The target is a bacterial CMP/dCMP-type deaminase domain-containing protein.

Target sequence: MNQAEQDNHWLKQTLNLSQAAVDAGNHPFGALLVIDNKQVLKAENTVNSCHDATRHAEMNLVSQACQNLSESQRKEAVLYTSTEPCAMCAGAIYWSGIKQVVYACSGSELNDIAGKSLICHSEDVFTGAVNPPSVRSTQSQLLIEQACEQHKKYWIEDWSCL

Starting nanobody, numbered sequentially along the chain: QVQLVESGGGMVQPGGSLRLSCAASGFTFSKYVMSWVRRAPGKGPEWVSTILPKEGRTYYADSVKGRFTISRDNAKNTLYLQMNSLKPEDTALYYCARKDGGYMSIGGKAYWGQGTQVTVSS

Predicted complex (target, then binder):
């Protein structure tokens, strides 16, 4: 598989984790850490279930990575996430030493759907940083639409919990 | 204190039209995503339509597309729903709603009013 096909494979799995987060009563976000084309860690948003506003999928993932993987392993890893990391999560990724980030739904697309959150995007956090992670999106319009649709269902369409 | 007050409901025959209004106060209306949500007898809440604050982008449930039009007047702090080609299945209590969003929130919060009844029957 080329890089784009690998990226799309793993991003599809983050969408499954995003849905699992919703099914557990949390926000629609999922993330994976991959080394040598093998999933080594996974995480979901747990903001509601942990009663902690910082428990984004990427925060949970980075915490696990720092506790369980060596610096060399984190440097080799690729972080796949259903949605572009916010400024908090981007900072955590930077300090973790993870050097590659791949996302499906952009922060701009999320803001259009869910309304304002942190205005800063991951690239703003990395401006001026020493040796920042690379950040790329999928070119698959299908995956972008699927990721954005999860957000539309949760933030716009789902009123059952109210 | 957020307040939302719906009006404009009533009885109408199938194929008829109604226009719902919602007066908003207690927040900067123009900065918020606003929605219409309905509750039919014996059913849970059903999302109908949403309008974004900026550029007026709109979303509709499949069941109402082409028949309903959401709009807003930010100068009057008022949300509207134009309902055309009404069907018996549109019979419901209609709520104007503001759902707090973003992945920074713990839990979900919504603000809605008392609702306005729409009844479509022969």
């Amino acid at each position: 598989m080329n890089q784009a096909e690998q990226d799309n494979h793993w991003l599809k799995q983050t969408l499954n984790l995003s849905q699992a987060a919703v099914d557990a009563g949390n926000h629609p976000f999922g993330a994976l850490l991959v080394i040598d084309n093998k999933q080594v860690l996974k995480a979901e948003n747990t903001v509601n279930s942990c009663h902690d506003a910082t428990r984004h999928a990427e925060m949970n993932l980075v915490s696990q990575a720092c506790q369980n993987l060596s610096e060399s392993q984190r440097k080799e890893a690729v972080l796949y996430t259903s949605t572009e990391p916010c400024a908090m999560c981007a900072g955590a990724i930077y300090w973790s030493g993870i050097k590659q980030v791949v996302y499906a739904c952009s922060g701009s697309e999320l803001n259009d759907i869910a309304g304002k959150s942190l205005i800063c995007h991951s690239e703003d956090v990395f401006t001026g940083a020493v040796n920042p992670p690379s950040v790329r999106s999928t070119q698959s319009q299908l995956l972008i639409e699927q990721a954005c649709e999860q957000h539309k269902k949760y933030w716009i369409e789902d009123w059952s919990c109210l | 204190q957020v307040q939302l007050v719906e009006s404009g409901g009533g009885m109408v025959q199938p194929g008829g039209s109604l226009r719902l209004s919602c007066a908003a106060s207690g927040f900067t209306f123009s900065k918020y995503v606003m929605s219409w949500v309905r509750r039919a007898p014996g059913k849970g809440p059903e999302w109908v339509s949403t309008i974004l604050p900026k550029e007026g982008r709109t979303y509709y449930a499949d069941s109402v597309k082409g028949r309903f039009t959401i709009s807003r007047d930010n100068a009057k702090n008022t949300l509207y729903l134009q309902m055309n080609s009404l069907k018996p299945e549109d019979t419901a209590l209609y709520y104007c709603a503001r759902k707090d969003g973003g992945y920074m929130s713990i839990g979900g919060k919504a603000y809605w009013g008392q609702g306005t009844q729409v009844t479509v029957s022969s």

All structures and changes in binding described here are computed, not measured.

## Mutant 1: S105->Y

The binder's S105, in CDR3, only grazes target residues H27, V47 and N48. In essence, S105->Y moves predicted binding neither up nor down. The backbone of Y105 hydrogen-bonds to target H27, and a few contacts shift elsewhere. A backbone bond needs no aromatic ring, so the larger side chain probably adds little. The parent sequence keeps serine.

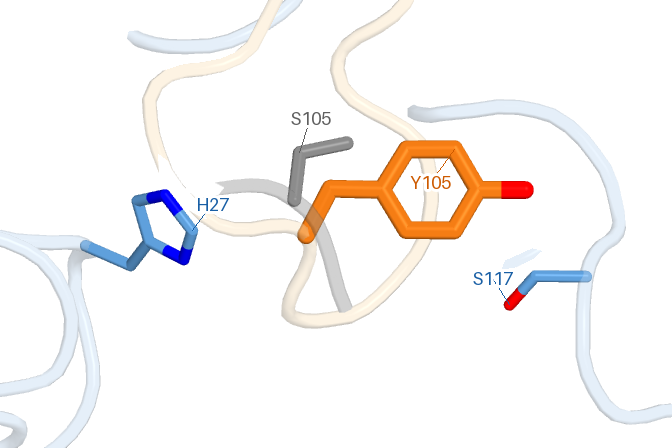
S105->Y near target H27 and S117, with the old side chain in gray, the new one in orange and target residues in blue. These views use one predicted model apiece and draw its polar contacts as dashes; the text goes by what most predictions agree on, which may be fewer bonds.

## Mutant 2: A97->V

At the base of CDR3, A97 rests against target W159. Predicted binding for the A97->V mutant is weaker than for the parent sequence. Valine still touches W159, but its two extra methyl groups may crowd the large indole ring. Alanine stays.

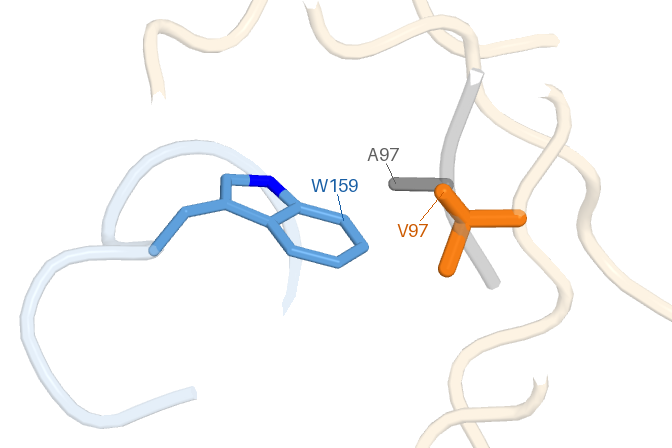
A97->V beside target W159.

## Mutant 3: A110->R

Near the other end of CDR3, A110 contacts target L162. When the binder is modified through A110->R, its predicted affinity falls. Arginine lies against target W159 and C161 instead of L162. A long, charged side chain probably suits this nonpolar patch less well than a methyl group, and the swap is dropped.

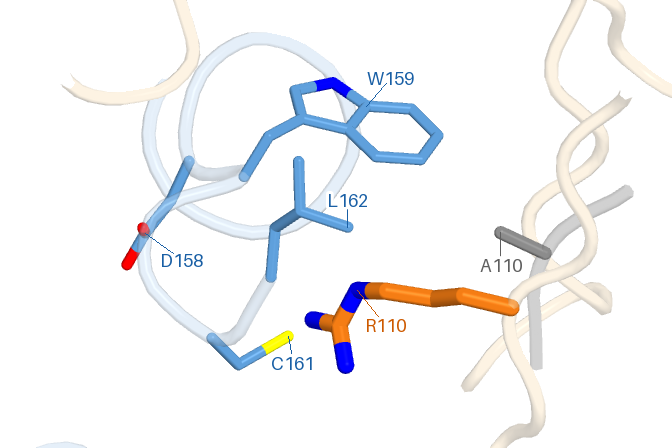
A110->R with target D158, W159, C161 and L162.

## Mutant 4: A97->R

This swap puts arginine in place of the binder's A97, the neighbor of target W159. The binding outlook for A97->R is strongly negative in the prediction. No reliable bound arrangement emerges, so new contacts cannot be assigned. Taken with valine, the result suggests that this position has little room to spare, and alanine is retained.

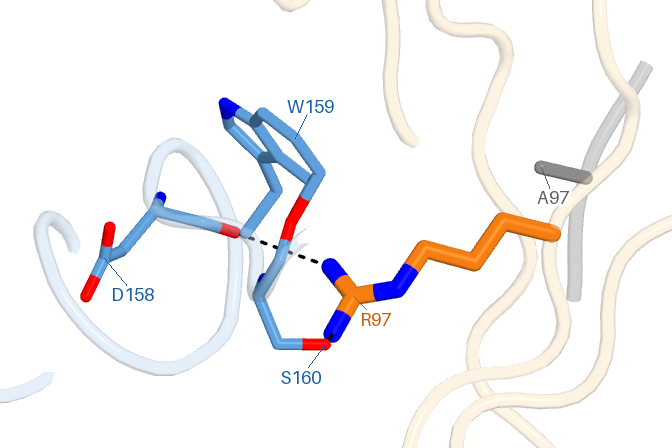
A97->R with target D158, W159 and S160.

## Mutant 5: K99->Y

K99 in CDR3 hydrogen-bonds to the target backbone at Y154 and D158 while lying against W155 and W159. With K99->Y, predicted binding suffers severely. The modelled complex is too uncertain to interpret, but a rigid ring presumably cannot reproduce the bonds made by lysine's flexible, charged tip. The swap is discarded.

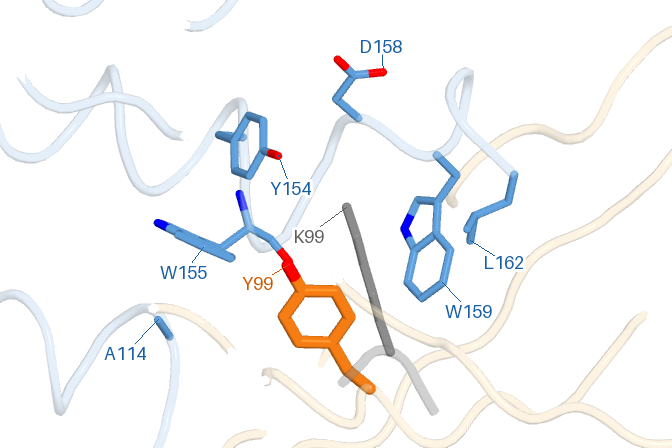
K99->Y among target Y154, W155, D158 and W159.

## Mutant 6: K99->M

Methionine now replaces the same binder lysine, offering another unbranched chain beside target W155 and W159. K99->M pushes predicted binding sharply downward. Again, the binder cannot be placed with confidence. Methionine resembles lysine in shape but donates no side-chain hydrogen bonds, which suggests that nonpolar contact alone is insufficient. Lysine stays.

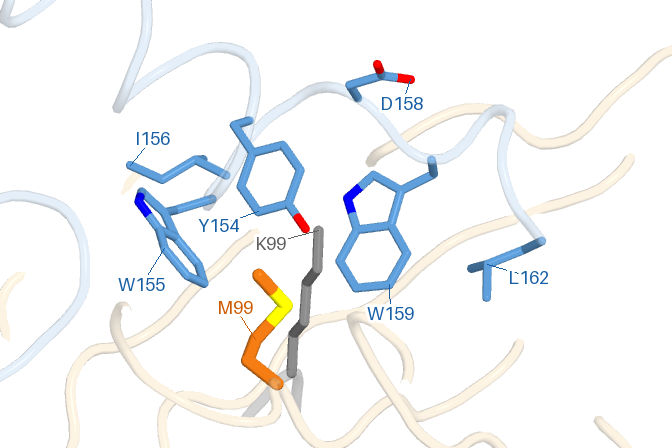
K99->M near target Y154, W155, D158 and W159.

## Mutant 7: I106->H

I106 in CDR3 sits against target V47, H51, D52 and A53. Computed binding strength for the I106->H mutant seems level with the parent sequence. Histidine makes no lasting contact, and binder G107 loses its hydrogen bond to target N48. Meanwhile, binder V37 and R39 gain contacts with target L162, which may compensate. The swap is not carried forward.

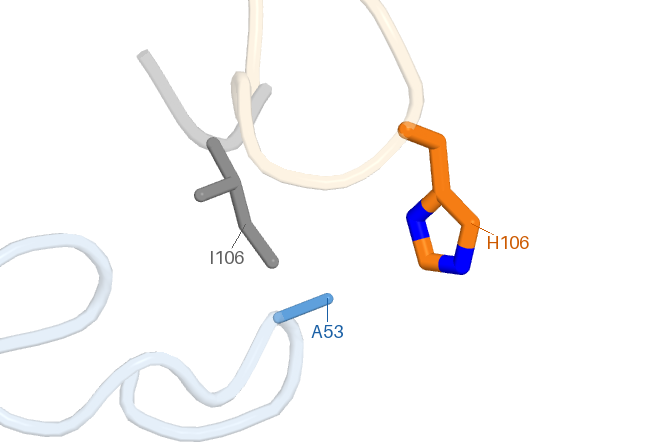
I106->H near target A53, with the old binder laid onto the new pose.

## Mutant 8: K99->D

Aspartate reverses the charge of binder K99, which bonds to the backbone of target Y154 and D158. With the binder modified through K99->D, its expected affinity falls steeply. There is no dependable model of the complex. Aspartate is probably too short, and its carboxylate cannot donate hydrogen bonds to backbone carbonyls. The parent sequence is unchanged.

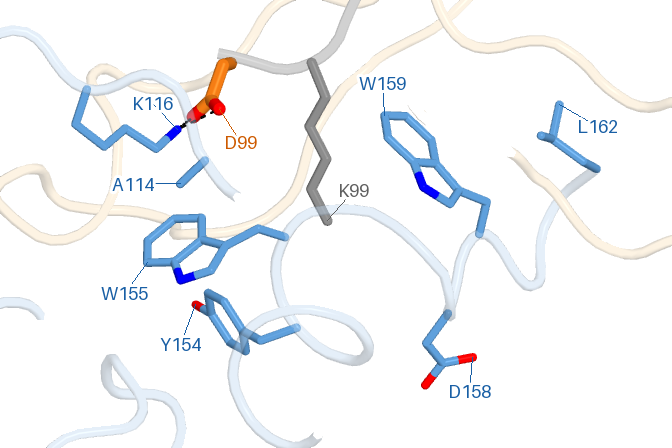
K99->D with target Y154, W155, D158 and W159.

## Mutant 9: G108->L

G108 in CDR3 has no side chain and no consistent contact with the target. The predicted binding outlook for G108->L is strongly positive. Leucine nestles against target Y154, W155 and L162, probably filling a vacant space and shielding these hydrophobic side chains from water. This mutant becomes the parent sequence.

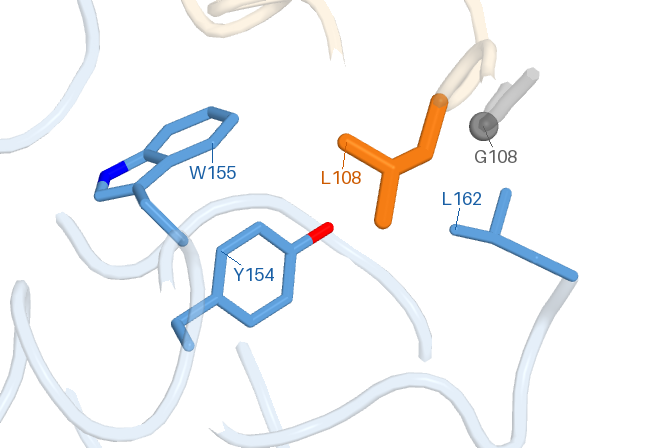
G108->L beside target Y154, W155 and L162.

## Mutant 10: A110->S

Serine adds a hydroxyl to the binder's A110, which touches target L162. In the case of A110->S, predicted binding suffers. Serine only brushes target W159 and L162. As with arginine, the likely problem is a polar group on a hydrophobic surface, and alanine is kept.

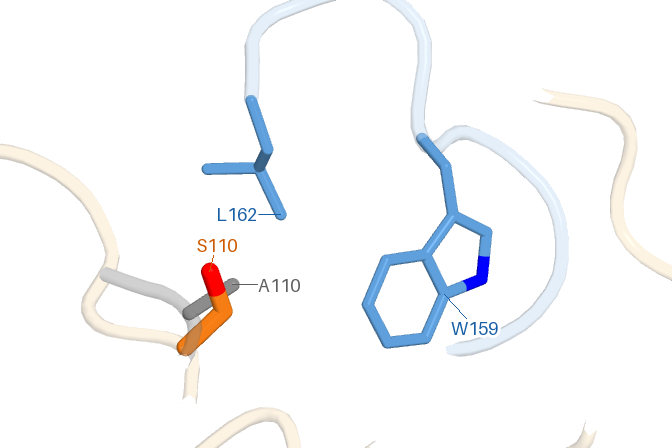
A110->S next to target W159 and L162.

## Mutant 11: I106->V

Valine trims one carbon from binder I106, which contacts target V47, H51, D52 and A53. Essentially, I106->V leaves predicted binding where it is. Valine reaches the same residues, so the extra carbon seems dispensable. Together with histidine, this points to a tolerant position. The parent sequence retains isoleucine.

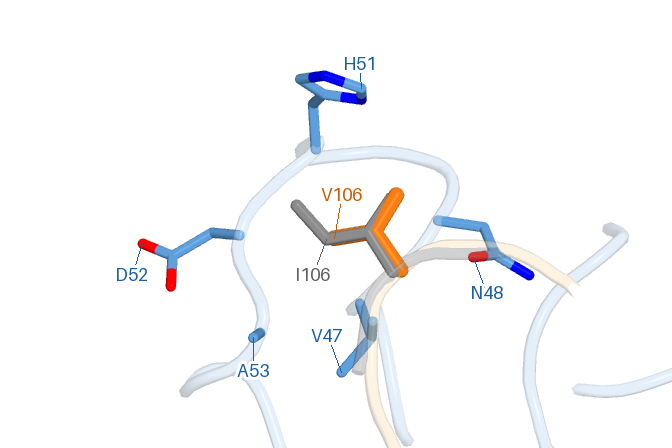
I106->V with target V47, N48, H51, D52 and A53.

## Mutant 12: P53->W

P53 in CDR2 does not steadily touch the target. Modelled binding strength for the P53->W mutant is higher than for the parent sequence. Tryptophan hydrogen-bonds to the backbone of target N111, and binder R57 gains a salt bridge with target E109. The benefit may come from tryptophan's reach, from a loop freed of proline's constraint, or both. The swap is carried forward alongside L108.

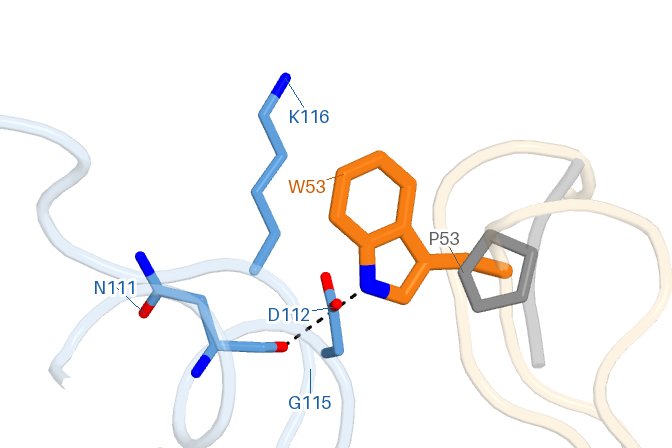
P53->W near target N111, D112, G115 and K116.

## Mutant 13: V33->N

V33 in CDR1 makes only glancing contact with target D112, I113 and G115. When the binder is altered through V33->N, its predicted affinity rises. Asparagine hydrogen-bonds to the backbone of target D112 and I113, while binder G101 gains a backbone-to-backbone bond with target A114. The amide probably satisfies exposed carbonyls at the end of this target helix, which valine cannot do. N33 joins the parent sequence.

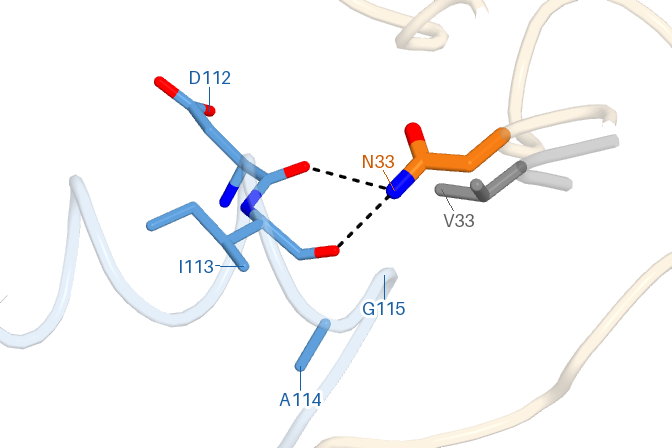
V33->N beside target D112, I113, A114 and G115.

## Mutant 14: K99->W

In the current parent sequence, K99 bonds to the backbone of target Y154, W155 and D158 and touches W155, W159 and L162. For K99->W, the computed binding outlook is strongly negative. Tryptophan contacts target A114, W155, I156 and W159 but makes none of lysine's hydrogen bonds. Binder N33 also loses its bonds, and L52 parts from target D112, although the framework gains contacts with target L162. The bulky ring appears to displace the binder, and lysine is retained.

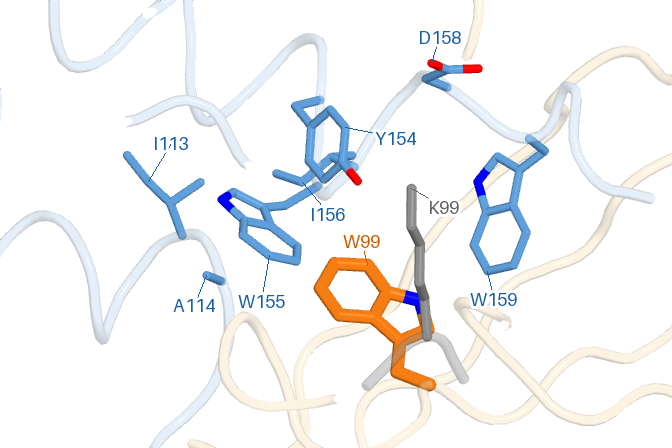
K99->W among target A114, W155, I156 and W159.

## Mutant 15: K31->D

K31 in CDR1 has no stable partner on the target. With K31->D, predicted binding improves. Aspartate lies against target K116 and forms a salt bridge with it, plausibly turning repulsion between two lysines into attraction. Binder W53 also settles against target N111 and G115, and the backbone of binder G102 bonds to target H27. The swap is kept.

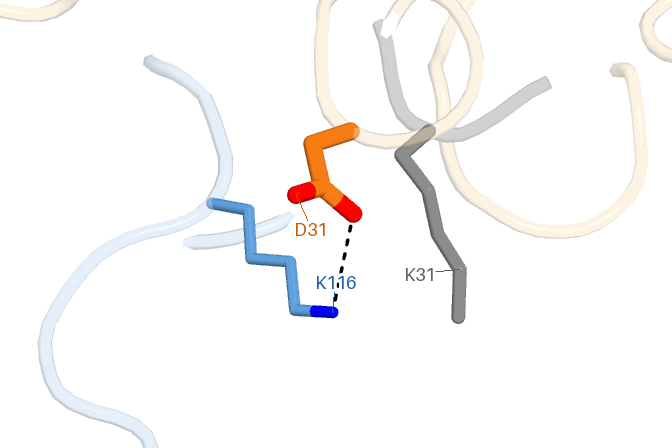
K31->D beside target K116.

## Mutant 16: Y59->I

Y59 in CDR2 leans on target K152 and I156. On balance, Y59->I pushes predicted binding in neither direction. Isoleucine keeps the K152 contact but loses I156, and binder R57 comes close to the like charge of target K152. The contacts do not explain why this costs so little. Tyrosine stays.

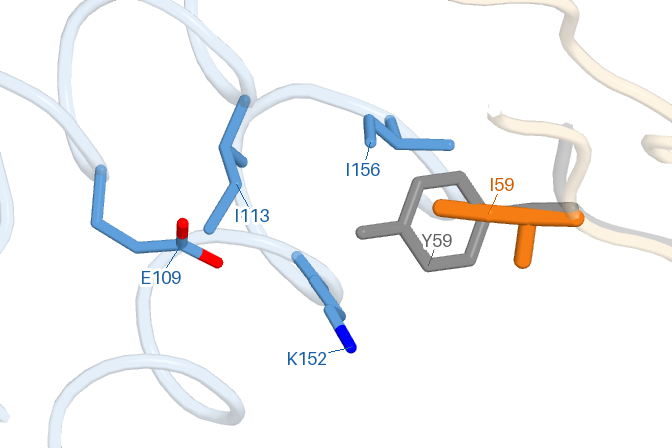
Y59->I with target E109, I113, K152 and I156.

## What the predictions favor

The best design in the series carries G108->L + P53->W + V33->N + K31->D. It is predicted to bind far better than the starting nanobody, and its interface is modelled with confidence.

Final sequence: QVQLVESGGGMVQPGGSLRLSCAASGFTFSDYNMSWVRRAPGKGPEWVSTILWKEGRTYYADSVKGRFTISRDNAKNTLYLQMNSLKPEDTALYYCARKDGGYMSIGLKAYWGQGTQVTVSS

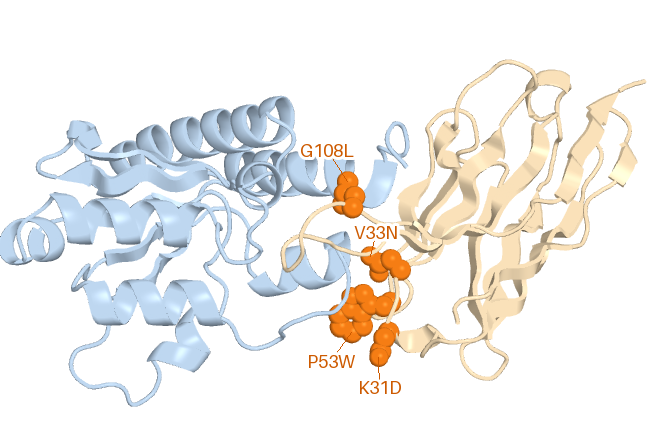
The final complex, with the target in pale blue, the binder in pale orange and side chains that differ from the start as orange spheres.

The predictions favor a binder that fits closely around the target's largely hydrophobic stretch from Y154 to L162. Lysine at binder position 99 appears central, combining nonpolar contact with hydrogen bonds to the target backbone. Leucine at 108 gives the largest predicted gain, and alanine is preferred at 97 and 110. Binder V37, P45, W47 and W112 also surround target W159, and binder Y103 contacts target F29, L110 and W155, although no swap tests these positions.

Along target residues E109 to K116, the predictions favor polar partners on the binder: an amide at 33 and a tryptophan at 53 to bond with the backbone, and a negative charge at 31 to pair with K116. Binder positions 59, 105 and 106 tolerate the swaps tried. The predictions argue against added bulk at 97, polar or charged side chains at 110, and aromatic, nonpolar or acidic replacements for K99.